The target was a HalOD1 output domain-containing protein from Natrinema, a genus of salt-loving archaea. The site spanned several strands, part of a helix and neighbouring loops, mixing aromatic side chains with polar and acidic ones.

Target sequence: MSKRVGPIEFDVETNTYRIRYDPQTISPSVAVISALEEITASDATDLPPLYGAIDPQGLDRLVRTTRYDAGARDIRISFQYQQWSISVFSAGRIEIQATDRPE

Starting nanobody: QVQLVESGGGSVQAGGSLRLSCAASGSISNIILMGWFRQAPGKEREGVAALDVRDGTAYYADSVKGRFTVSLDNAKNTVYLQMNSLKPEDTALYYCAALTLTREGGTLILSWAYWGQGTQVTVSA

Predicted complex (target, then binder):
């Protein structure tokens, strides 16, 4: 099974998964779902729909427009999905912050 | 329910080594990462190392890279933290934790839901 996103890294200091994807190959909204599938080892049908948190077409348009208007700048778009904070970077990076849970 | 039991803490002089163990039991199939955290008096708890139980990939905080090694014995469901070249700054209460995936109603929770009681590491100058 071919991966849609690059290798997933985990940063223990910030409790954050970091993922790269190629914006010319897949849209940011698809990349976010693909990353969540890999992190959770879940099928896409078992994940809550992204549109409950953010309009996927709106996200994709914002990243595309920001890349065009911002030139070389790396612009971040952040939103909440379930209990996770997700950031999408216009240069093709995604960050997903896992929740700390006290004992 | 997951139970985590740490062991191996103690006192050593700077430059010394210790090996911590974390034995996991119970409903361990939902564990994605096993992690080590530490908390020194008066400081916030901080992540030290984590290991992906599916493929063995290890992650480290910058302050411990090259000195600490995390590993897994699948047969014993036990995660180890080998701590070499210890410094006084490593003095802390060390906790083992498990990052788990659970589903509560329509909410998917990926969180550090299970913690051990902690084991003290003290490094003398």
């Amino acid at each position: 099974m071919s991966k849609r996103v690059g290798p997933i890294e985990f940063d223990v200091e910030t409790n954050t998964y970091r993922i790269r994807y190629d914006p010319q190959t897949i849209s940011p909204s698809v990349a976010v779902i693909s990353a969540l599938e890999e992190i959770t080892a879940s099928d896409a049908t078992d994940l809550p729909p992204l549109y409950g948190a953010i309009d996927p077409q709106g996200l994709d348009r914002l990243v595309r427009t920001t890349r065009y208007d911002a030139g070389a700048r790396d612009i971040r778009i952040s939103f909440q999905y379930q209990q996770w904070s997700i950031s999408v970077f216009s240069a093709g990076r995604i960050e997903i912050q896992a929740t700390d849970r006290p004992e | 329910q997951v139970q985590l039991v740490e062991s191996g803490g103690g006192s050593v002089q700077a430059g010394g080594s210790l090996r911590l163990s974390c034995a996991a039991s119970g409903s361990i199939s939902n564990i994605i990462l096993m992690g080590w955290f530490r908390q020194a008096p008066g400081k916030e708890r901080e992540g030290v190392a984590a290991l992906d139980v599916r493929d063995g990939t290890a992650y480290y905080a910058d302050s411990v890279k090259g000195r600490f090694t995390v590993s897994l014995d699948n047969a014993k469901n036990t995660v180890y933290l080998q701590m070499n070249s210890l410094k006084p700054e490593d003095t802390a209460l060390y906790y083992c934790a498990a990052l788990t995936l659970t589903r509560e109603g329509g909410t998917l929770i990926l969180s550090w839901a299970y913690w051990g009681q902690g084991t003290q590491v003290t490094v003398s100058a």

Residues are numbered sequentially along each chain, not by an antibody scheme. All structures and effects on binding were computed, and none was measured in an experiment. Each round edited the template, meaning the best design so far. At the outset, the binder's three variable loops, CDR1 to CDR3, all reached the target.

## Round 1: Position 104

Upon editing glutamate 104 to proline in CDR3, the complex was predicted to form more readily. Neither residue touched the target consistently, so contacts did not explain the gain. Proline may have stiffened the loop, or removing a negative charge may have suited the acidic target. This variant became the template.

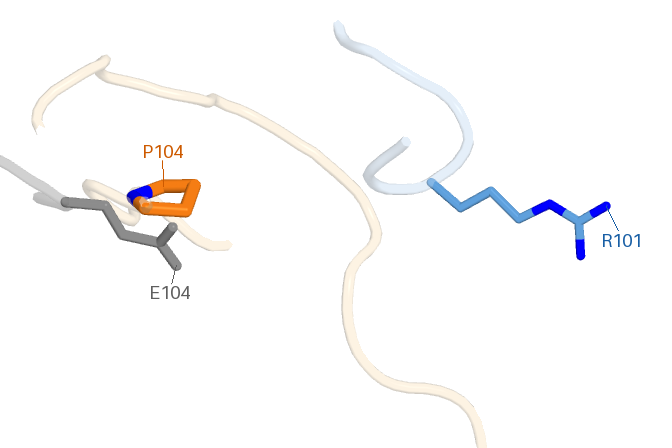
Glutamate 104 to proline with target Arg101, showing the old side chain in gray, the new in orange and the target in blue. The close-ups each come from a single predicted structure, whose polar contacts are dashed; a bond that most other predictions lack is treated as absent in the text.

## Round 2: Position 109

The isoleucine 109 to lysine variant gained predicted affinity. Isoleucine had only grazed target Gln83 from CDR3, whereas lysine lay against both Gln83 and Glu103, where its positive charge was probably welcome. Binder Pro104, Thr107 and Leu108 also gained hydrogen bonds to Gln83, suggesting a better-seated loop. The edit was kept.

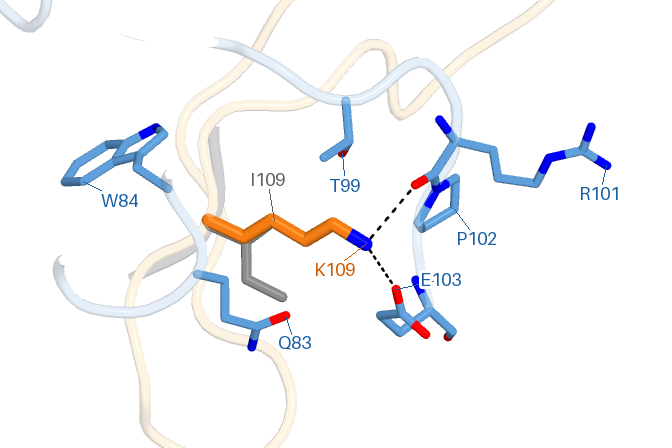
Isoleucine 109 to lysine, with target Gln83, Pro102 and Glu103.

## Round 3: Positions 53, 55 and 111

After editing valine 53 to proline, aspartate 55 to serine and serine 111 to alanine, the binder was expected to bind tighter. The CDR2 positions, 53 and 55, made no lasting contact before or after. In CDR3, Ala111 rested on target Pro102, whereas serine had met Thr99. Binder Ile32 and Leu33 gained packing on target Ile39 and Tyr17, respectively. No edit could be credited alone, and all three entered the template.

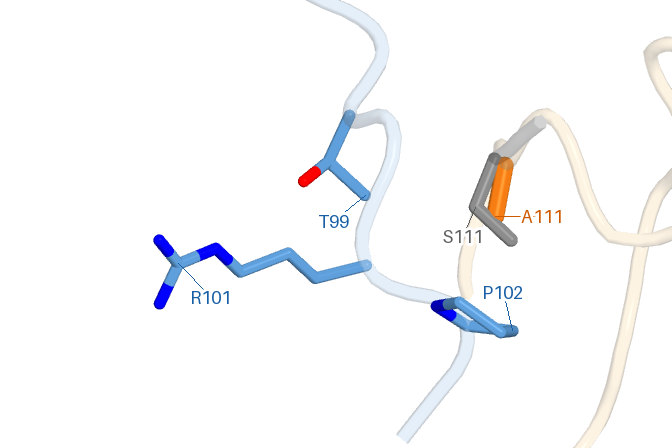
Serine 111 to alanine, with target Thr99, Arg101 and Pro102.

## Round 4: Positions 59, 108 and 113

Upon editing tyrosine 59 to serine, leucine 108 to phenylalanine and alanine 113 to histidine, the modelled complex formed less readily. In CDR2, serine found new hydrogen bonds but gave up packing on target Glu9 and Phe10. In CDR3, histidine settled against target Pro102, while phenylalanine reached Leu47 and Trp84 but lost the backbone hydrogen bond with Gln83. The losses apparently outweighed the gains, and the template stood.

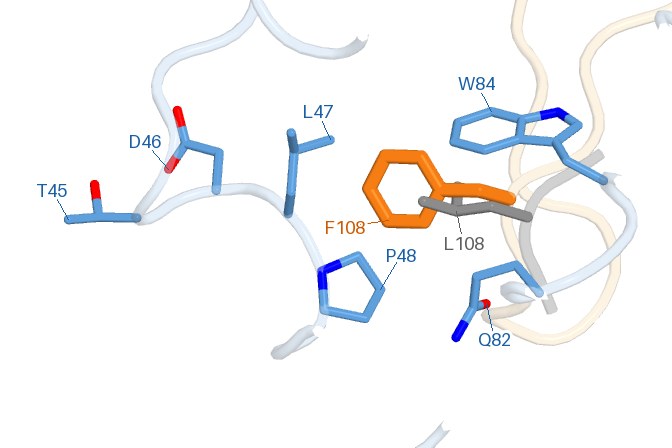
Leucine 108 to phenylalanine, with target Leu47, Pro48, Gln82 and Trp84.

## Round 5: Position 59

The tyrosine 59 to phenylalanine variant was predicted to keep roughly the template's affinity. Removing the hydroxyl removed a hydrogen bond to the backbone of target Ile8, but the ring still covered Glu9 and Phe10. The ring therefore seemed to matter more than the hydroxyl. Tyrosine was retained.

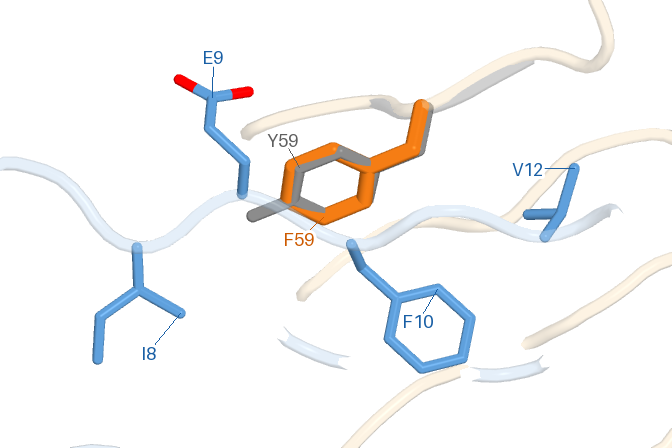
Tyrosine 59 to phenylalanine, with target Ile8, Glu9 and Phe10.

## Round 6: Position 110

After editing leucine 110 to phenylalanine in CDR3, the binder was expected to bind more loosely. The ring kept leucine's contacts with target Tyr17, Trp84 and Ala98 and added Ile39, but the backbone hydrogen bond with Thr99 disappeared. The extra bulk may have pushed the main chains apart. The edit was dropped.

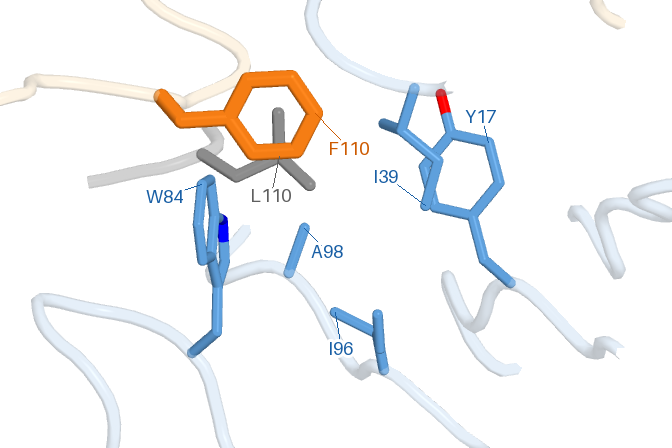
Leucine 110 to phenylalanine, with target Tyr17, Ile39, Trp84 and Ala98.

## Round 7: Position 99

Upon editing leucine 99 to glycine in CDR3, the complex was predicted to form far less readily. Leucine had leaned on target Tyr17, and glycine, lacking a side chain, made no stable contact. Binder Leu33 also lost its hold on Tyr17, suggesting that Leu99 supported a shared hydrophobic cluster. The template was unchanged.

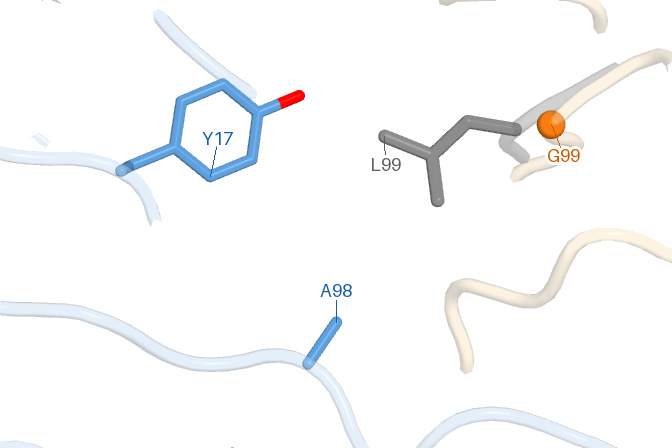
Leucine 99 to glycine, with target Tyr17 and Ala98.

## Round 8: Position 33

The leucine 33 to valine variant lost predicted affinity. From CDR1, leucine had spanned target Phe10 and Tyr17, while valine only brushed them. Valine is also hydrophobic but is a carbon shorter, so reach was probably what it lacked. Leucine stayed.

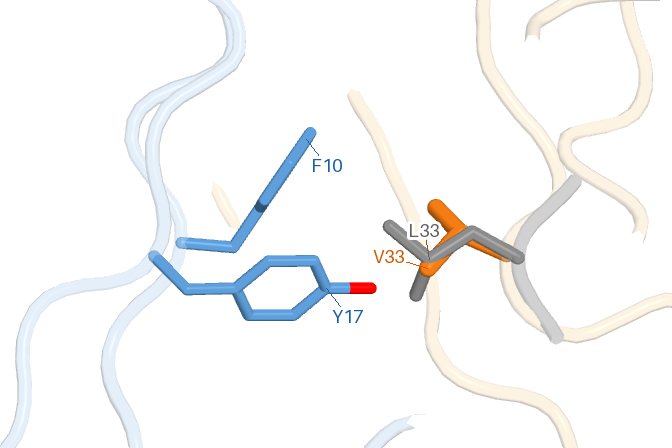
Leucine 33 to valine, with target Phe10 and Tyr17.

## Round 9: Position 110

After editing leucine 110 to tryptophan, the modelled binder bound more loosely. The large indole added contacts with target Asn15 and Gln83, and the residue's backbone bonded to Gln83 instead of Thr99. As with phenylalanine, wider packing did not appear to repay the lost main-chain pairing. The edit was set aside.

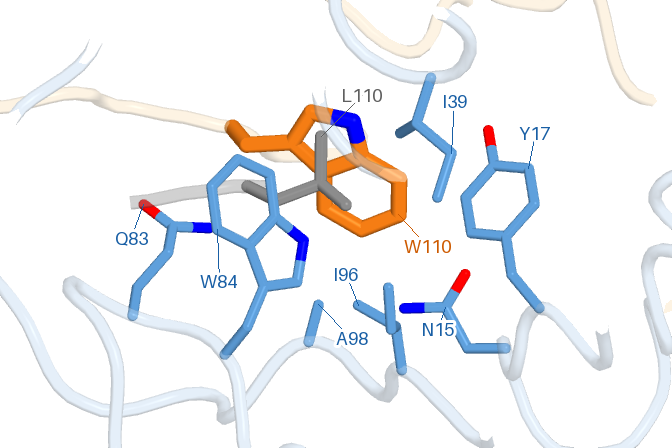
Leucine 110 to tryptophan, with target Asn15, Tyr17, Gln83 and Trp84.

## Round 10: Position 99

Upon editing leucine 99 to aspartate, the computed complex formed far less readily. Packing on target Tyr17 vanished, aspartate scarcely reached Gln83 and Ala98, and the binder shifted on the target. A carboxylate is costly to bury and, like glycine, probably could not replace leucine's nonpolar surface. The template stood.

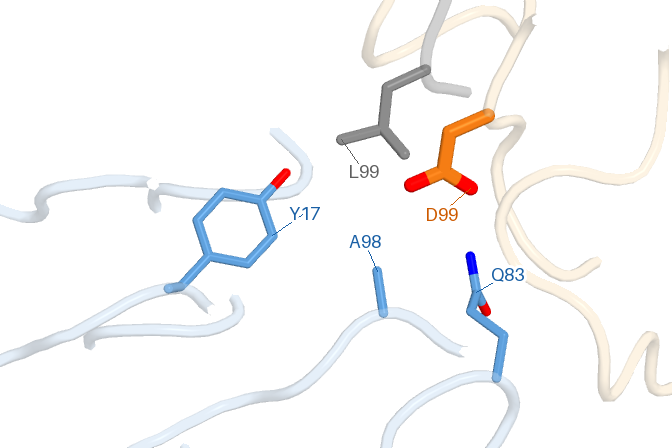
Leucine 99 to aspartate, with target Tyr17, Gln83 and Ala98.

## Round 11: Position 101

The leucine 101 to tyrosine variant showed a large loss of predicted affinity. Both side chains lay against target Thr40 and Trp84, so the direct contacts of this CDR3 position offered no explanation. Elsewhere, binder Arg45 lost its salt bridge to target Asp100, and binder Pro104 its hydrogen bond to target Gln83. The larger ring may have unsettled the wider interface, and it was not kept.

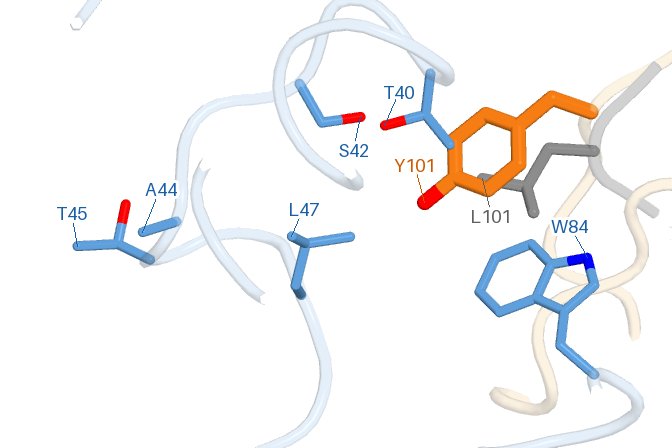
Leucine 101 to tyrosine, with target Thr40, Leu47 and Trp84.

## Round 12: Position 108

After editing leucine 108 to valine, the binder was expected to bind more loosely. Valine still touched target Pro48 and Gln82 and added Trp84. However, the backbones of binder residues 104, 107 and 108 all lost their hydrogen bonds with target Gln83. Leucine's particular shape seemed to hold this stretch in place, and it remained in the template.

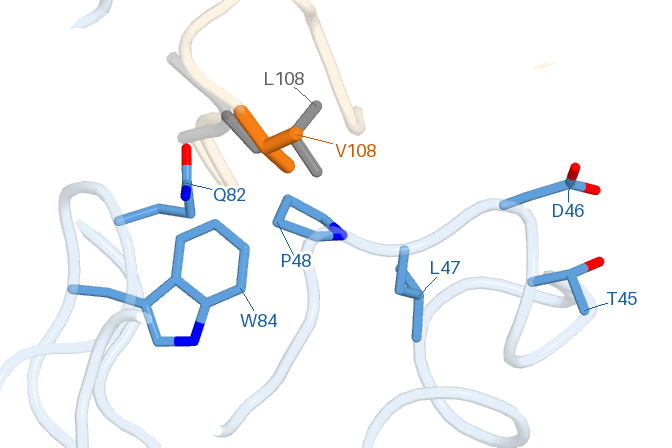
Leucine 108 to valine, with target Pro48, Gln82 and Trp84.

## Round 13: Positions 99, 103 and 108

Upon editing leucine 99 to isoleucine, arginine 103 to leucine and leucine 108 to isoleucine, all in CDR3, the complex was predicted to form far less readily. Binder Ile99 only skimmed target Tyr17, and binder Ile108 traded target Pro48, Gln82 and Gln83 for Trp84. Position 103 had no persistent contact either way. Isoleucine branches nearer the backbone than leucine and may have fitted poorly, although the edits' effects could not be separated. None was kept.

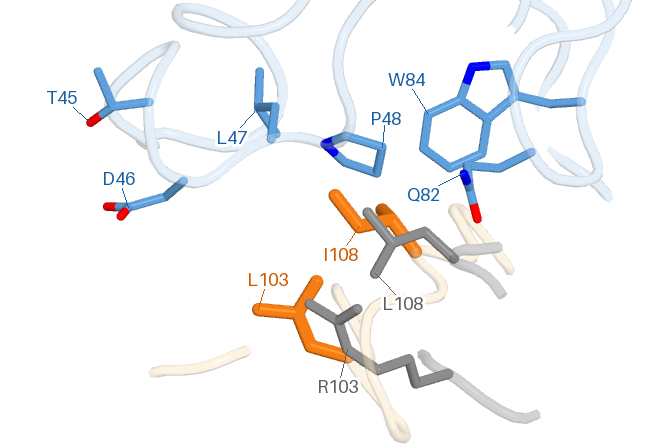
Leucine 108 to isoleucine and arginine 103 to leucine, with target Pro48, Gln82 and Trp84.

## Round 14: Positions 101, 107 and 108

The variant combining leucine 101 to alanine, threonine 107 to isoleucine and leucine 108 to valine lost predicted affinity. Alanine gave up target Trp84 and hardly met Thr40. Isoleucine left target Gln83 for Pro48, and valine moved to Thr40, Asp46 and Leu47. This part of CDR3 had apparently rearranged, with no single edit clearly responsible. The template was retained.

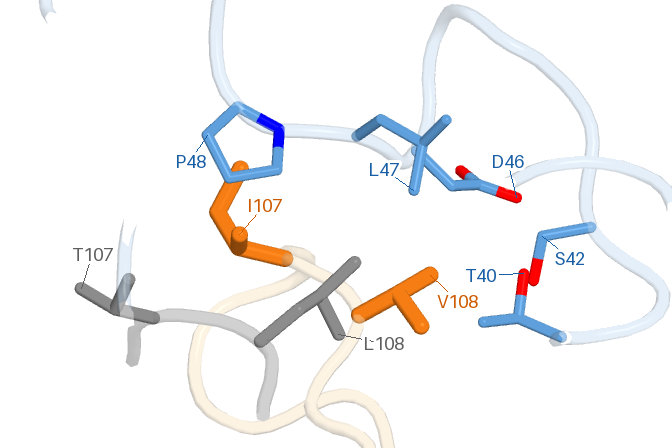
Leucine 108 to valine and threonine 107 to isoleucine, with target Thr40, Asp46, Leu47 and Pro48, and the old binder overlaid on the new pose.

## Round 15: Positions 59, 99 and 108

After editing tyrosine 59 to serine, leucine 99 to phenylalanine and leucine 108 to phenylalanine, the modelled binder bound more loosely. Serine again gave up packing on target Glu9 and Phe10, and binder Phe108 lost the hydrogen bonds to target Gln82 and Gln83. Binder Phe99 kept contact with target Tyr17, perhaps explaining why the loss was milder than in other variants edited at 99. The edits were discarded.

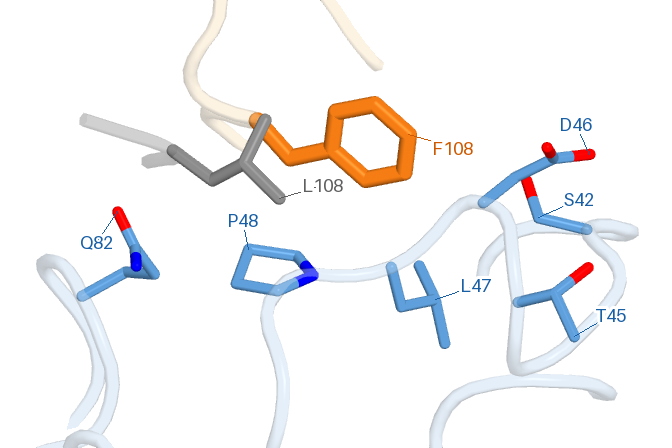
Leucine 108 to phenylalanine, with target Asp46, Leu47 and Pro48.

## Round 16: Positions 54, 104 and 110

Upon editing arginine 54 to isoleucine, proline 104 to glutamine and leucine 110 to tryptophan, the computed complex formed far less readily. In CDR2, nonpolar isoleucine could not replace arginine's hydrogen bonds to the backbone of target Glu38 and Ile39. Glutamine lost proline's backbone bond to target Gln83, and tryptophan again lost the pairing with Thr99. The drop exceeded that for tryptophan alone, suggesting an added cost from one or both companions. The template stood.

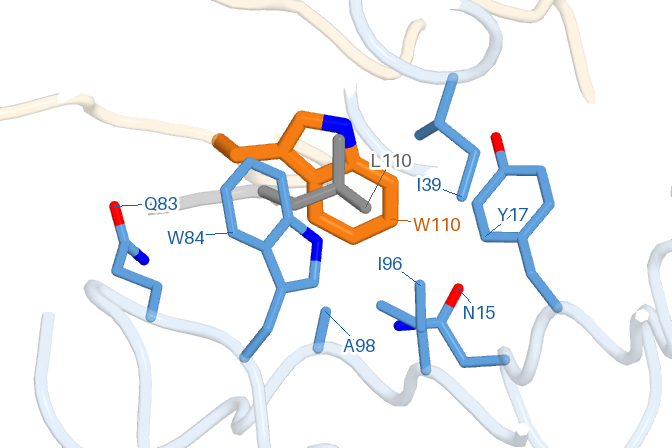
Leucine 110 to tryptophan, with target Tyr17, Gln83, Trp84 and Ala98.

## Round 17: Positions 50, 102 and 110

The variant combining alanine 50 to leucine, threonine 102 to serine and leucine 110 to tryptophan fell sharply in predicted affinity. In CDR2, leucine pressed on target Phe10 and Val12, which alanine had only grazed, while serine in CDR3 lost a faint contact with Pro102. Tryptophan reached target Ile39 and Ile96 but gave up Thr99. Binder Leu99 and Leu101 came away from target Tyr17 and Trp84, respectively, possibly through crowding. None of the edits was kept.

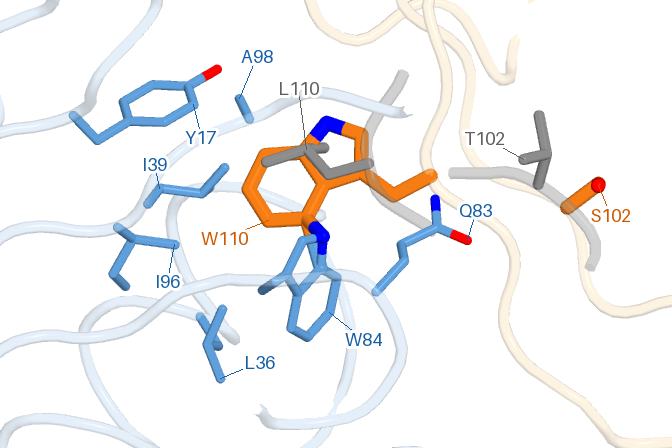
Leucine 110 to tryptophan and threonine 102 to serine, with target Tyr17, Ile39, Trp84 and Ile96.

## The final design

The best design was the template from round 3, carrying Pro53, Ser55, Pro104, Lys109 and Ala111. It was predicted to bind far better than the starting nanobody, and its interface was modelled with confidence.

Final sequence: QVQLVESGGGSVQAGGSLRLSCAASGSISNIILMGWFRQAPGKEREGVAALDPRSGTAYYADSVKGRFTVSLDNAKNTVYLQMNSLKPEDTALYYCAALTLTRPGGTLKLAWAYWGQGTQVTVSA

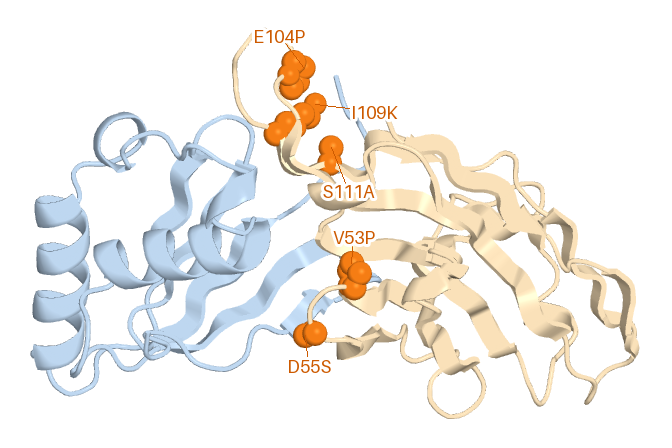
The final complex, with the target in pale blue, the binder in pale orange and the side chains that differ from the start as orange spheres.

The predictions favored a hydrophobic core of binder leucines: Leu33 on target Phe10 and Tyr17, Leu99 on Tyr17, Leu101 on Thr40 and Trp84, Leu108 on Pro48 and Gln82, and Leu110 among Tyr17, Trp84 and Ala98. At 108 and 110, leucine alone among the residues tried preserved main-chain pairing with target Gln83 and Thr99.

Around that core, they favored proline at binder position 104, a long, positively charged lysine at 109 and an aromatic ring at 59, with or without its hydroxyl. A hydrogen-bond donor at 54 also appeared useful, though it was never edited alone. They disfavored shortening Leu33, removing or charging the side chain at 99, placing aromatic rings at 101 or 110, and gaining side-chain contact at the expense of CDR3's backbone hydrogen bonds.